# A nanobody against a bacterial AIG2-like protein

The target is a bacterial protein with a gamma-glutamylcyclotransferase AIG2-like domain. Its binding site spans helices, strands and loops, and mixes nonpolar patches with acidic side chains.

Target sequence: MTAATVYLFSYGTLQDKAVQLANFGRELSGSADAMPGYEQSWVEITDPDVLATSGKTHHPILRPGSENSAPISGTVFQITPEELAAADSYEVSDYKRVSVVLQSGIEAWVYVSA

The starting binder is a nanobody that engages the site mainly through its CDR3 loop: QVQLVESGGGLAKPGGSLRLSCVATGTSSRFSPAGWYRQAPGKDRELVAEINVGGRTNYADSVKGRFTISRDDAKNAVYLQMSDLKSEDTAVYYCNIHFIKLYLGQHYLLSYWGQGTRVTVSS

Predicted starting complex, target first:
């Protein structure tokens, strides 16, 4: 039963079906949307397991931007509060979950670097 | 880093039972999905059983009704109970465990394999 819902915005890997299945046990349904007020840049991946598994050398990171920053494109998902808790990994790393208003007007959660 | 330790293999007679264990160390993250694969000499590695984060299981046709996969999330362990063993079950069994890691705001699906544990079923 999933009567209560929240929105989660992803600009990255959570858009992948394999990640969704592993984290939630199901594929998520979502809609294209965009997040204003942030800027995307790239940082080098230093975690050896992430390097080995992802096949990537650099990682997108969001930082606060300005009203002139182009919105960050992504997908907004409708999930349950229980699923949001499952998306919170407790592996020790520098990240946080914040609430934002998307270009569509939807208020959604998003994971960003702390 | 993350290491998978497999155990429980060995010699069994036809009709016998063995219980394989696979324990992940070096992480406190929850695992999903996980599974057991096997490889007989001269054959390709094949899926035996898998279990996802919600507990849903999938089995190869050749082992349905005889093998049961289970998980213990508190121990980061996955198990394969093998019953009614047949000579065709002789193989090296490998566990495969995935972890989700939230790295700088992105979810990564990390995949690890054990070194294998040998199961021999012979009269």
């Amino acid at each position: 039963m999933t009567a209560a819902t929240v929105y989660l915005f992803s600009y990255g890997t959570l858009q992948d079906k394999a990640v969704q299945l592993a984290n939630f046990g199901r594929e998520l349904s979502g809609s294209a949307d965009a997040m204003p007020g942030y800027e995307q840049s790239w940082v080098e991946i230093t975690d050896p397991d992430v390097l080995a598994t992802s096949g990537k050398t650099h990682h997108p990171i969001l930082r606060p931007g300005s009203e002139n920053s182009a919105p960050i494109s992504g997908t907004v998902f409708q999930i349950t509060p229980e699923e949001l808790a499952a998306a919170d990994s407790y592996e020790v790393s520098d990240y946080k979950r914040v609430s934002v208003v998307l270009q569509s007007g939807i208020e959604a959660w998003v994971y960003v670097s702390a | 880093q993350v290491q998978l330790v497999e155990s429980g293999g060995g010699l069994a007679k036809p009709g016998g039972s063995l219980r394989l264990s696979c324990v992940a160390t070096g992480t406190s993250s929850r695992f999903s999905p996980a599974g057991w694969y096997r490889q007989a000499p001269g054959k390709d590695r094949e899926l035996v059983a898998e279990i996802n984060v919600g507990g849903r299981t999938n089995y190869a046709d050749s082992v349905k009704g005889r093998f049961t996969i289970s998980r213990d999330d508190a121990k980061n362990a996955v198990y394969l109970q093998m019953s009614d063993l047949k000579s065709e079950d002789t193989a090296v069994y490998y566990c495969n465990i995935h972890f989700i890691k939230l790295y700088l705001g992105q979810h990564y699906l990390l995949s690890y394999w054990g070194q294998g544990t040998r199961v021999t079923v012979s009269s």

All structures and binding effects here come from computation, and none is an experimental finding. Numbering runs sequentially along each chain, with no antibody scheme. Each round tests substitutions in the incumbent, the best design so far.

## CDR3 and its neighbours

Is the nanobody a worse binder after I100D + H107L? Yes, it is predicted to bind far worse. In CDR3, Ile100 packs against the target's Ala22 and Asn23, while His107 touches target Leu14 and Tyr111 and hydrogen-bonds to the backbone of Ala87. The variant has no reliable pose. Burying a charge or losing that hydrogen bond could each be responsible.

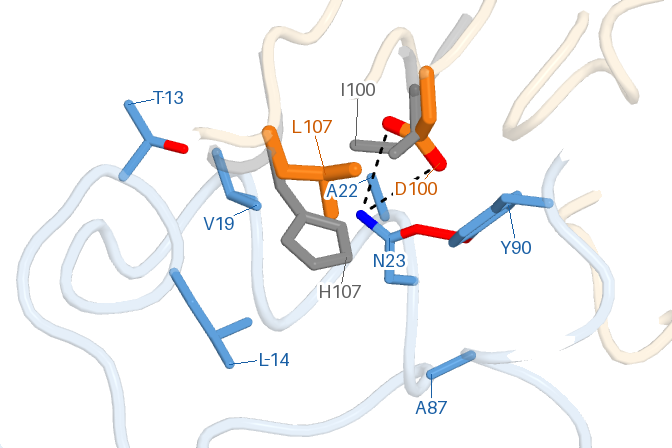
I100D + H107L near target Thr13, Ala22, Asn23 and Ala87, with old side chains gray, new ones orange and target residues blue. The close-ups each come from a single predicted structure, whose polar contacts are dashed; a bond that most other predictions lack is treated as absent in the text.

Where does K101H + L102V stand relative to the incumbent? The two are predicted to be level. The binder's His101 replaces a salt bridge to target Asp47 with a hydrogen bond and packing. The shorter Val102 leaves target Tyr95 and Tyr111 for Tyr90 and Glu91. New contacts may offset lost ones, and the incumbent stays.

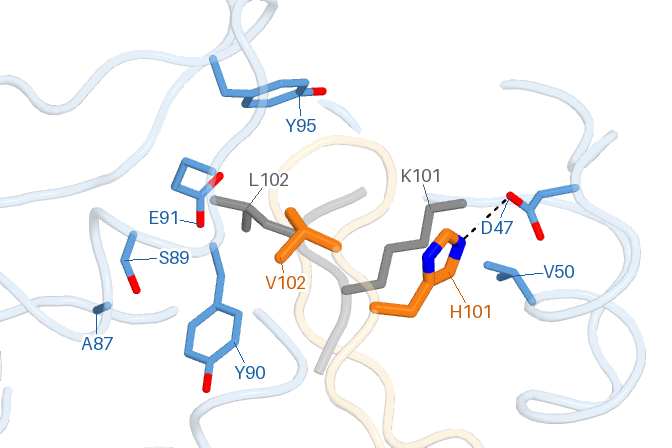
K101H + L102V near target Asp47, Tyr90, Glu91 and Tyr95.

What does V53T + I100H do to binding? Predicted binding becomes much weaker, with no dependable pose. The binder's Val53, in CDR2, only grazes the target, so suspicion falls on replacing Ile100 with a polar ring against target Ala22. The pairing leaves that unproven.

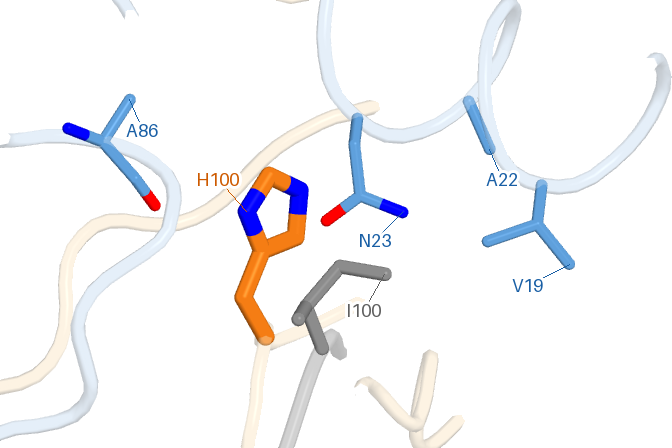
I100H near target Val19, Ala22 and Asn23.

## The target's strands and the helix around Asp49

Does L104K favour binding or disfavour it? The prediction favours it, and this variant becomes the incumbent. Leu104 in CDR3 packs on target His59. Lysine instead lies against target Val43 and hydrogen-bonds to the backbone of Glu44, while its own backbone bonds to His59. A long chain with a polar tip seems to suit this spot, even though the binder's Gln106 loses its bond to target Tyr11.

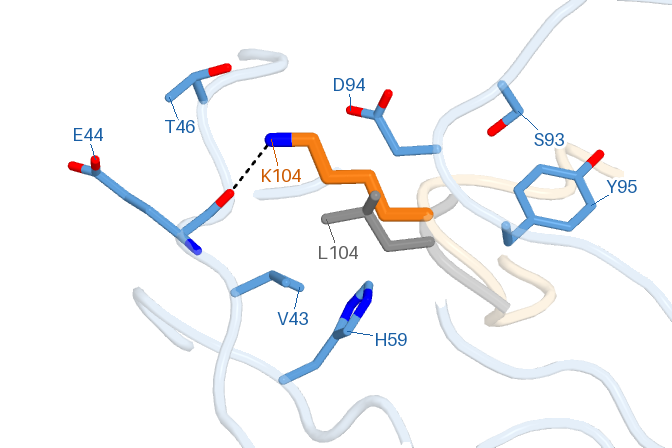
L104K near target Val43, Glu44 and His59.

Does the nanobody bind worse after L102I + L110Y? Yes, predicted binding is weaker. The binder's Ile102 keeps target Asp88, Ser89 and Tyr95 but misses Tyr111, and its Tyr110 keeps Asp49 and Thr53 but misses Val50. Binder residues 103 and 104 also lose hydrogen bonds to the target backbone. The new shapes may unsettle CDR3, though neither is isolated here.

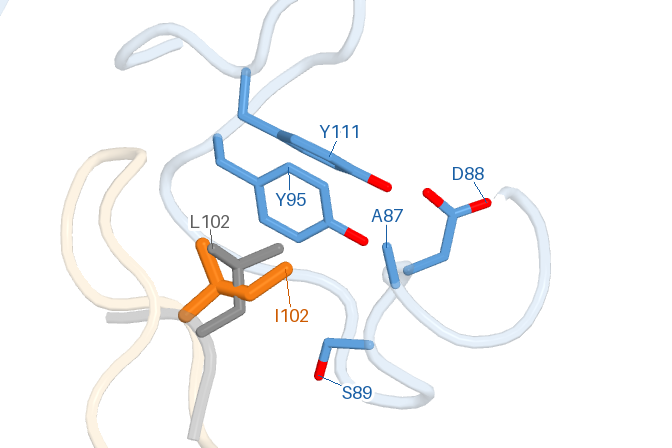
L102I near target Asp88, Ser89, Tyr95 and Tyr111.

How does Y112R compare with the incumbent? It is modelled as level and is not kept. At the end of CDR3, tyrosine's hydrogen bond and packing with target Asp49 give way to a salt bridge, while CDR1 loses contacts with target Ala22. Either polar partner appears to serve Asp49.

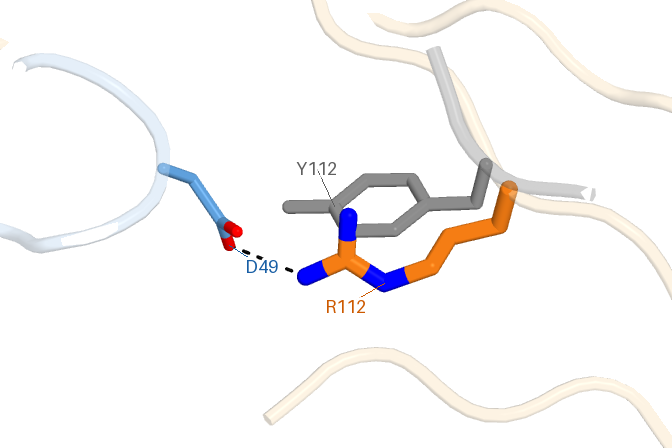
Y112R beside target Asp49.

What follows from Y108N + L109Y? Binding is expected to be far weaker. The binder's Tyr108 nestles among target Thr13, Val50, Ser54 and His59, hydrogen-bonding to the last, while its Leu109 covers target Ala18 and Ala22. No trustworthy pose emerges. Asparagine may leave a gap, or tyrosine may crowd the alanines.

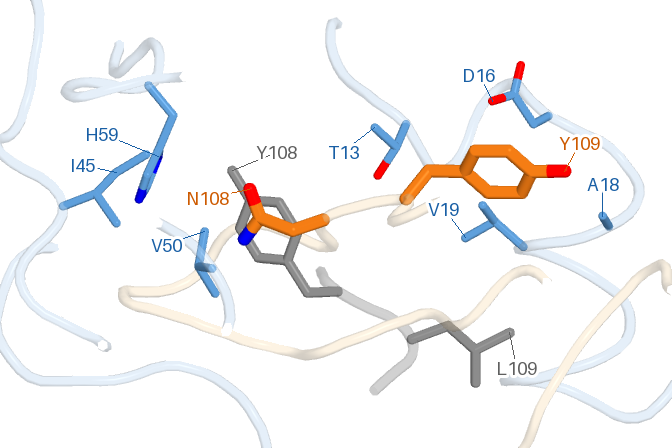
Y108N + L109Y near target Thr13, Ala18, Val50 and His59.

## CDR1, CDR2 and the flanks of CDR3

Does P33N + G54K help or hinder binding? It is predicted to help, and both substitutions are carried forward. In CDR1, Pro33 packs on target Ala22, which asparagine only brushes. In CDR2, Gly54 has no steady contact, and lysine just reaches target Phe24 and Gly25. Such faint contacts do not explain the gain, and neither substitution can take sole credit.

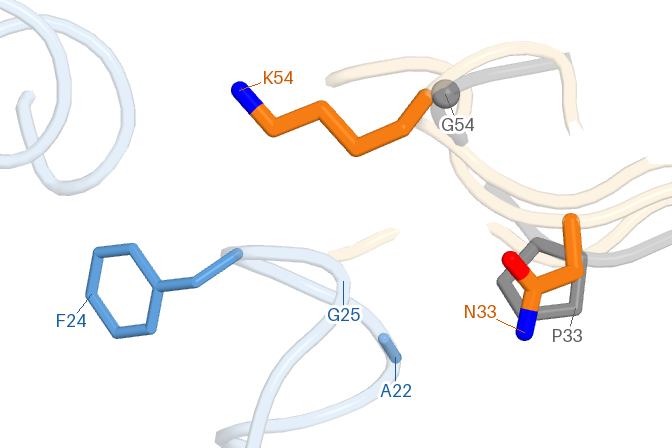
P33N + G54K near target Ala22, Phe24 and Gly25.

Is the nanobody a poorer binder after R30F + Y108G? Yes, far poorer in the prediction, with no convincing pose. Arg30 in CDR1 hydrogen-bonds to target Asn23 and touches Ala86, and phenylalanine's ring cannot supply those bonds. Glycine removes the binder's whole Tyr108 side chain, probably leaving a hollow beside target His59.

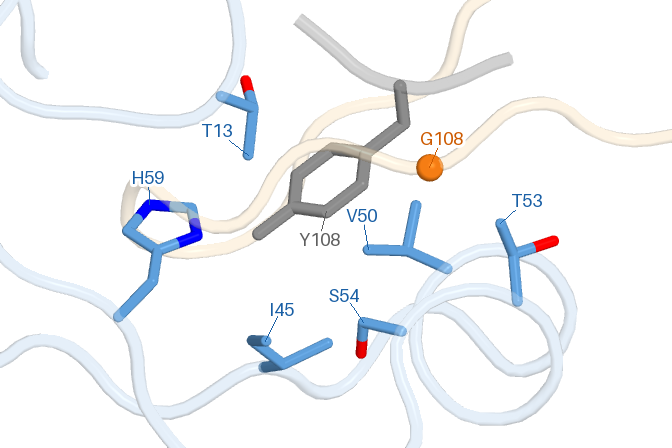
Y108G, laid onto the earlier design's pose, near target Thr13, Val50 and His59.

Where does L110Y alone stand? It is computed to be level with the incumbent, which stays. Both side chains rest on target Asp49 and Thr53, suggesting room for a ring. This hints that L102I contributed to the earlier paired loss, although the incumbent has since changed and valine was tolerated at 102 alongside K101H.

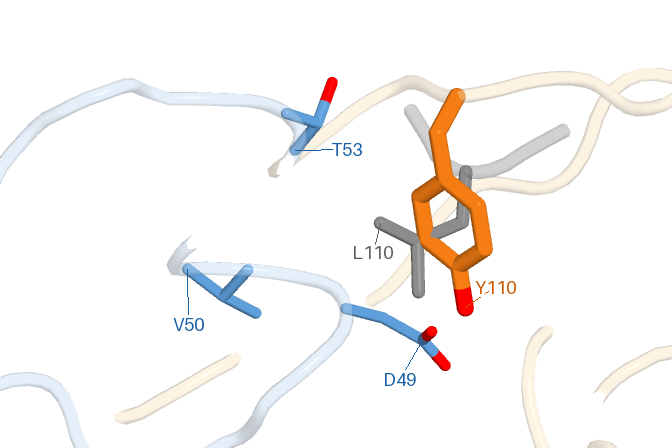
L110Y near target Asp49, Val50 and Thr53.

What consequence does R30S have? Predicted binding is essentially unchanged, and the substitution is set aside. Serine gives up the arginine's contacts with target Asn23 and Ala86 and makes no steady ones of its own. Those contacts therefore look dispensable, which points toward Y108G in the earlier pair, though phenylalanine might do harm that serine does not.

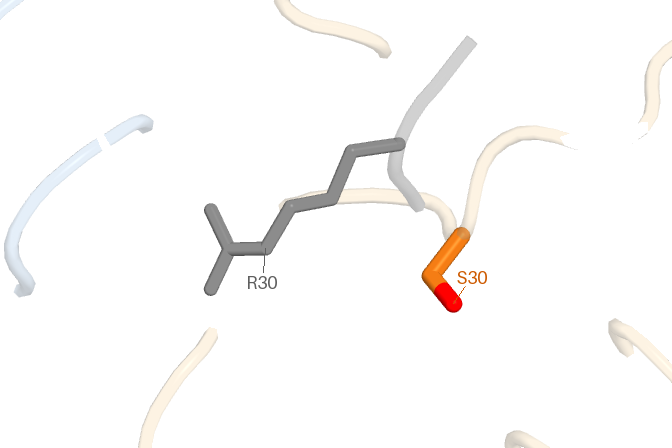
R30S, with the old binder laid onto the new pose and no target residue close enough to be drawn.

## Around the target's Thr13 and the acidic rim

Does Q106N + H107F favour binding? No, the prediction disfavours it. The binder's Gln106 hydrogen-bonds to target Thr13, through both side chain and backbone, and to the backbone of Pro60. The shorter asparagine keeps only the Thr13 backbone bond. The binder's Phe107 gains packing on target Val19 and Asn23 but loses the bond to Ala87. The thinner polar network plausibly explains the decline.

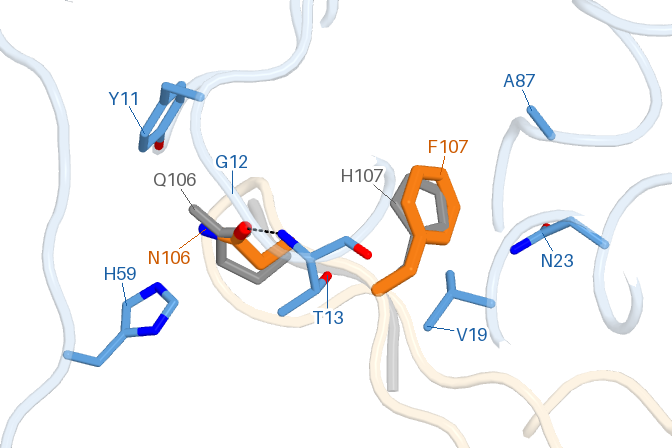
Q106N + H107F near target Thr13, Val19, Asn23, His59 and Ala87.

Is binding worse after Y108Q + L110Y? Yes, it is predicted to be much worse. The binder's Gln108 retains only target Val50, losing Thr13, Ser54 and His59, while its Tyr110 shifts from Thr53 to Val50 and stays on Asp49. Since L110Y alone is neutral in this incumbent, losing the ring at 108 is the likely cause.

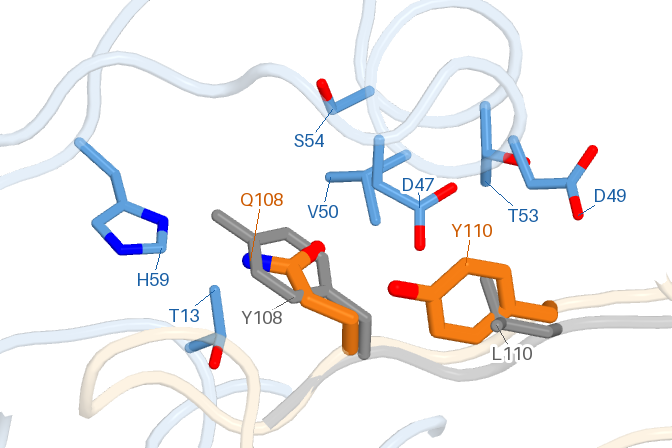
Y108Q + L110Y near target Thr13, Asp49, Val50 and His59.

Where does H107Y place against the incumbent? It comes out level in the prediction and is not adopted. Tyrosine keeps histidine's hydrogen bonds to target Thr13 and Ala87 and adds packing on Val19 and Asn23. A ring that can donate a hydrogen bond seems suitable here. Leucine and phenylalanine cannot donate one, although each was tried only in a pair.

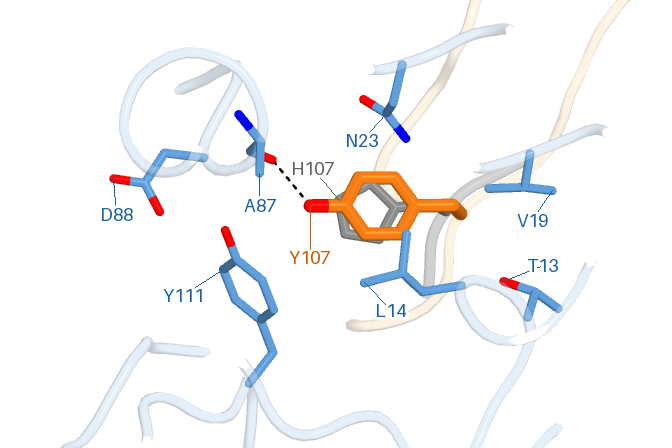
H107Y near target Thr13, Leu14, Val19, Asn23 and Ala87.

What effect does S28F have on binding? None is apparent in the prediction, so the incumbent stays. Ser28 in CDR1 hydrogen-bonds to target Glu91, which phenylalanine merely skims. This peripheral bond seems to be worth little.

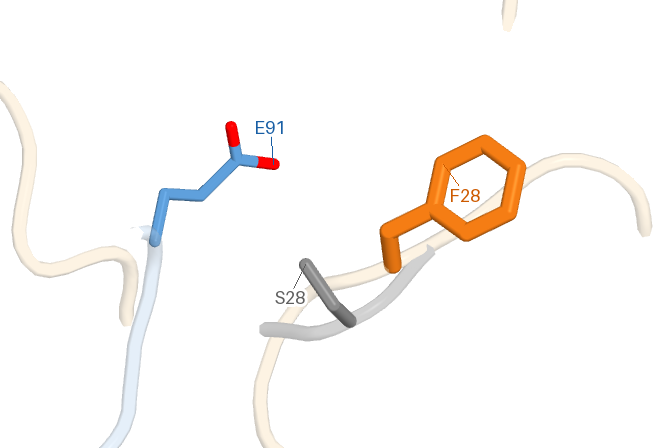
S28F beside target Glu91.

Does S28G + Y103R favour binding or disfavour it? It is predicted to favour it, and both substitutions are kept. The binder's Gly28 drops the bond to target Glu91, which neighbouring Ser29 takes up. Tyr103 in CDR3 packs on target Ile45, Asp47, Val50 and His59 and hydrogen-bonds to Thr46 and Asp47. Arginine trades all this for a salt bridge with Asp47, and the binder's Lys104 shifts toward target Asp94. Better charge pairing may explain the gain, but glycine's share is unknown.

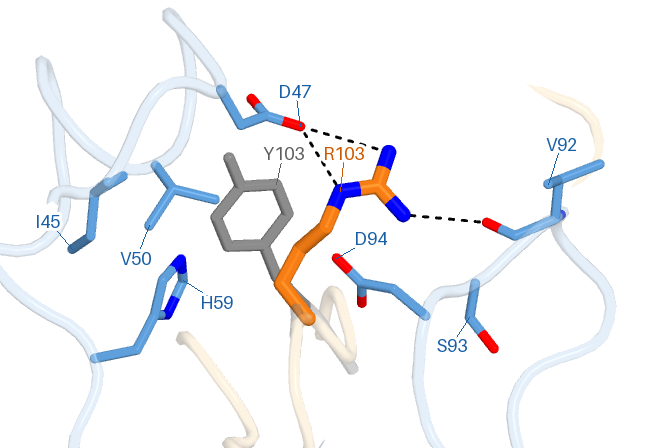
Y103R near target Ile45, Asp47, His59 and Asp94.

## What this target wants

The best design overall carries S28G + P33N + G54K + Y103R + L104K. It is predicted to bind far better than the starting nanobody, with a confidently modelled interface.

Final sequence: QVQLVESGGGLAKPGGSLRLSCVATGTGSRFSNAGWYRQAPGKDRELVAEINVKGRTNYADSVKGRFTISRDDAKNAVYLQMSDLKSEDTAVYYCNIHFIKLRKGQHYLLSYWGQGTRVTVSS

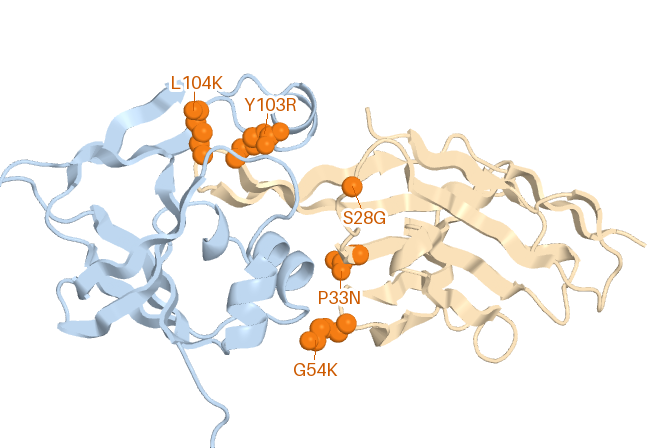
The whole final complex, with the target pale blue, the binder pale orange and side chains that differ from the start as orange spheres.

The predictions favour an interface carried by CDR3. The best-supported anchor is the binder's Tyr108, set against target Thr13, Val50 and His59. They also favour nonpolar Ile100 against target Ala22, Gln106 reaching target Thr13, and a hydrogen-bonding ring, histidine or tyrosine, at 107, though the evidence for needing these comes from paired substitutions.

Long, positive side chains appear to suit the acidic rim: in the final model the binder's Lys101 and Arg103 pair with target Asp47, and its Lys104 with Asp94. Binder positions 28, 30, 110 and 112 tolerate the single changes tried. The predictions argue against shrinking Tyr108 and, less firmly, against putting a polar residue at 100, shortening Gln106 or removing the hydrogen-bond donor at 107.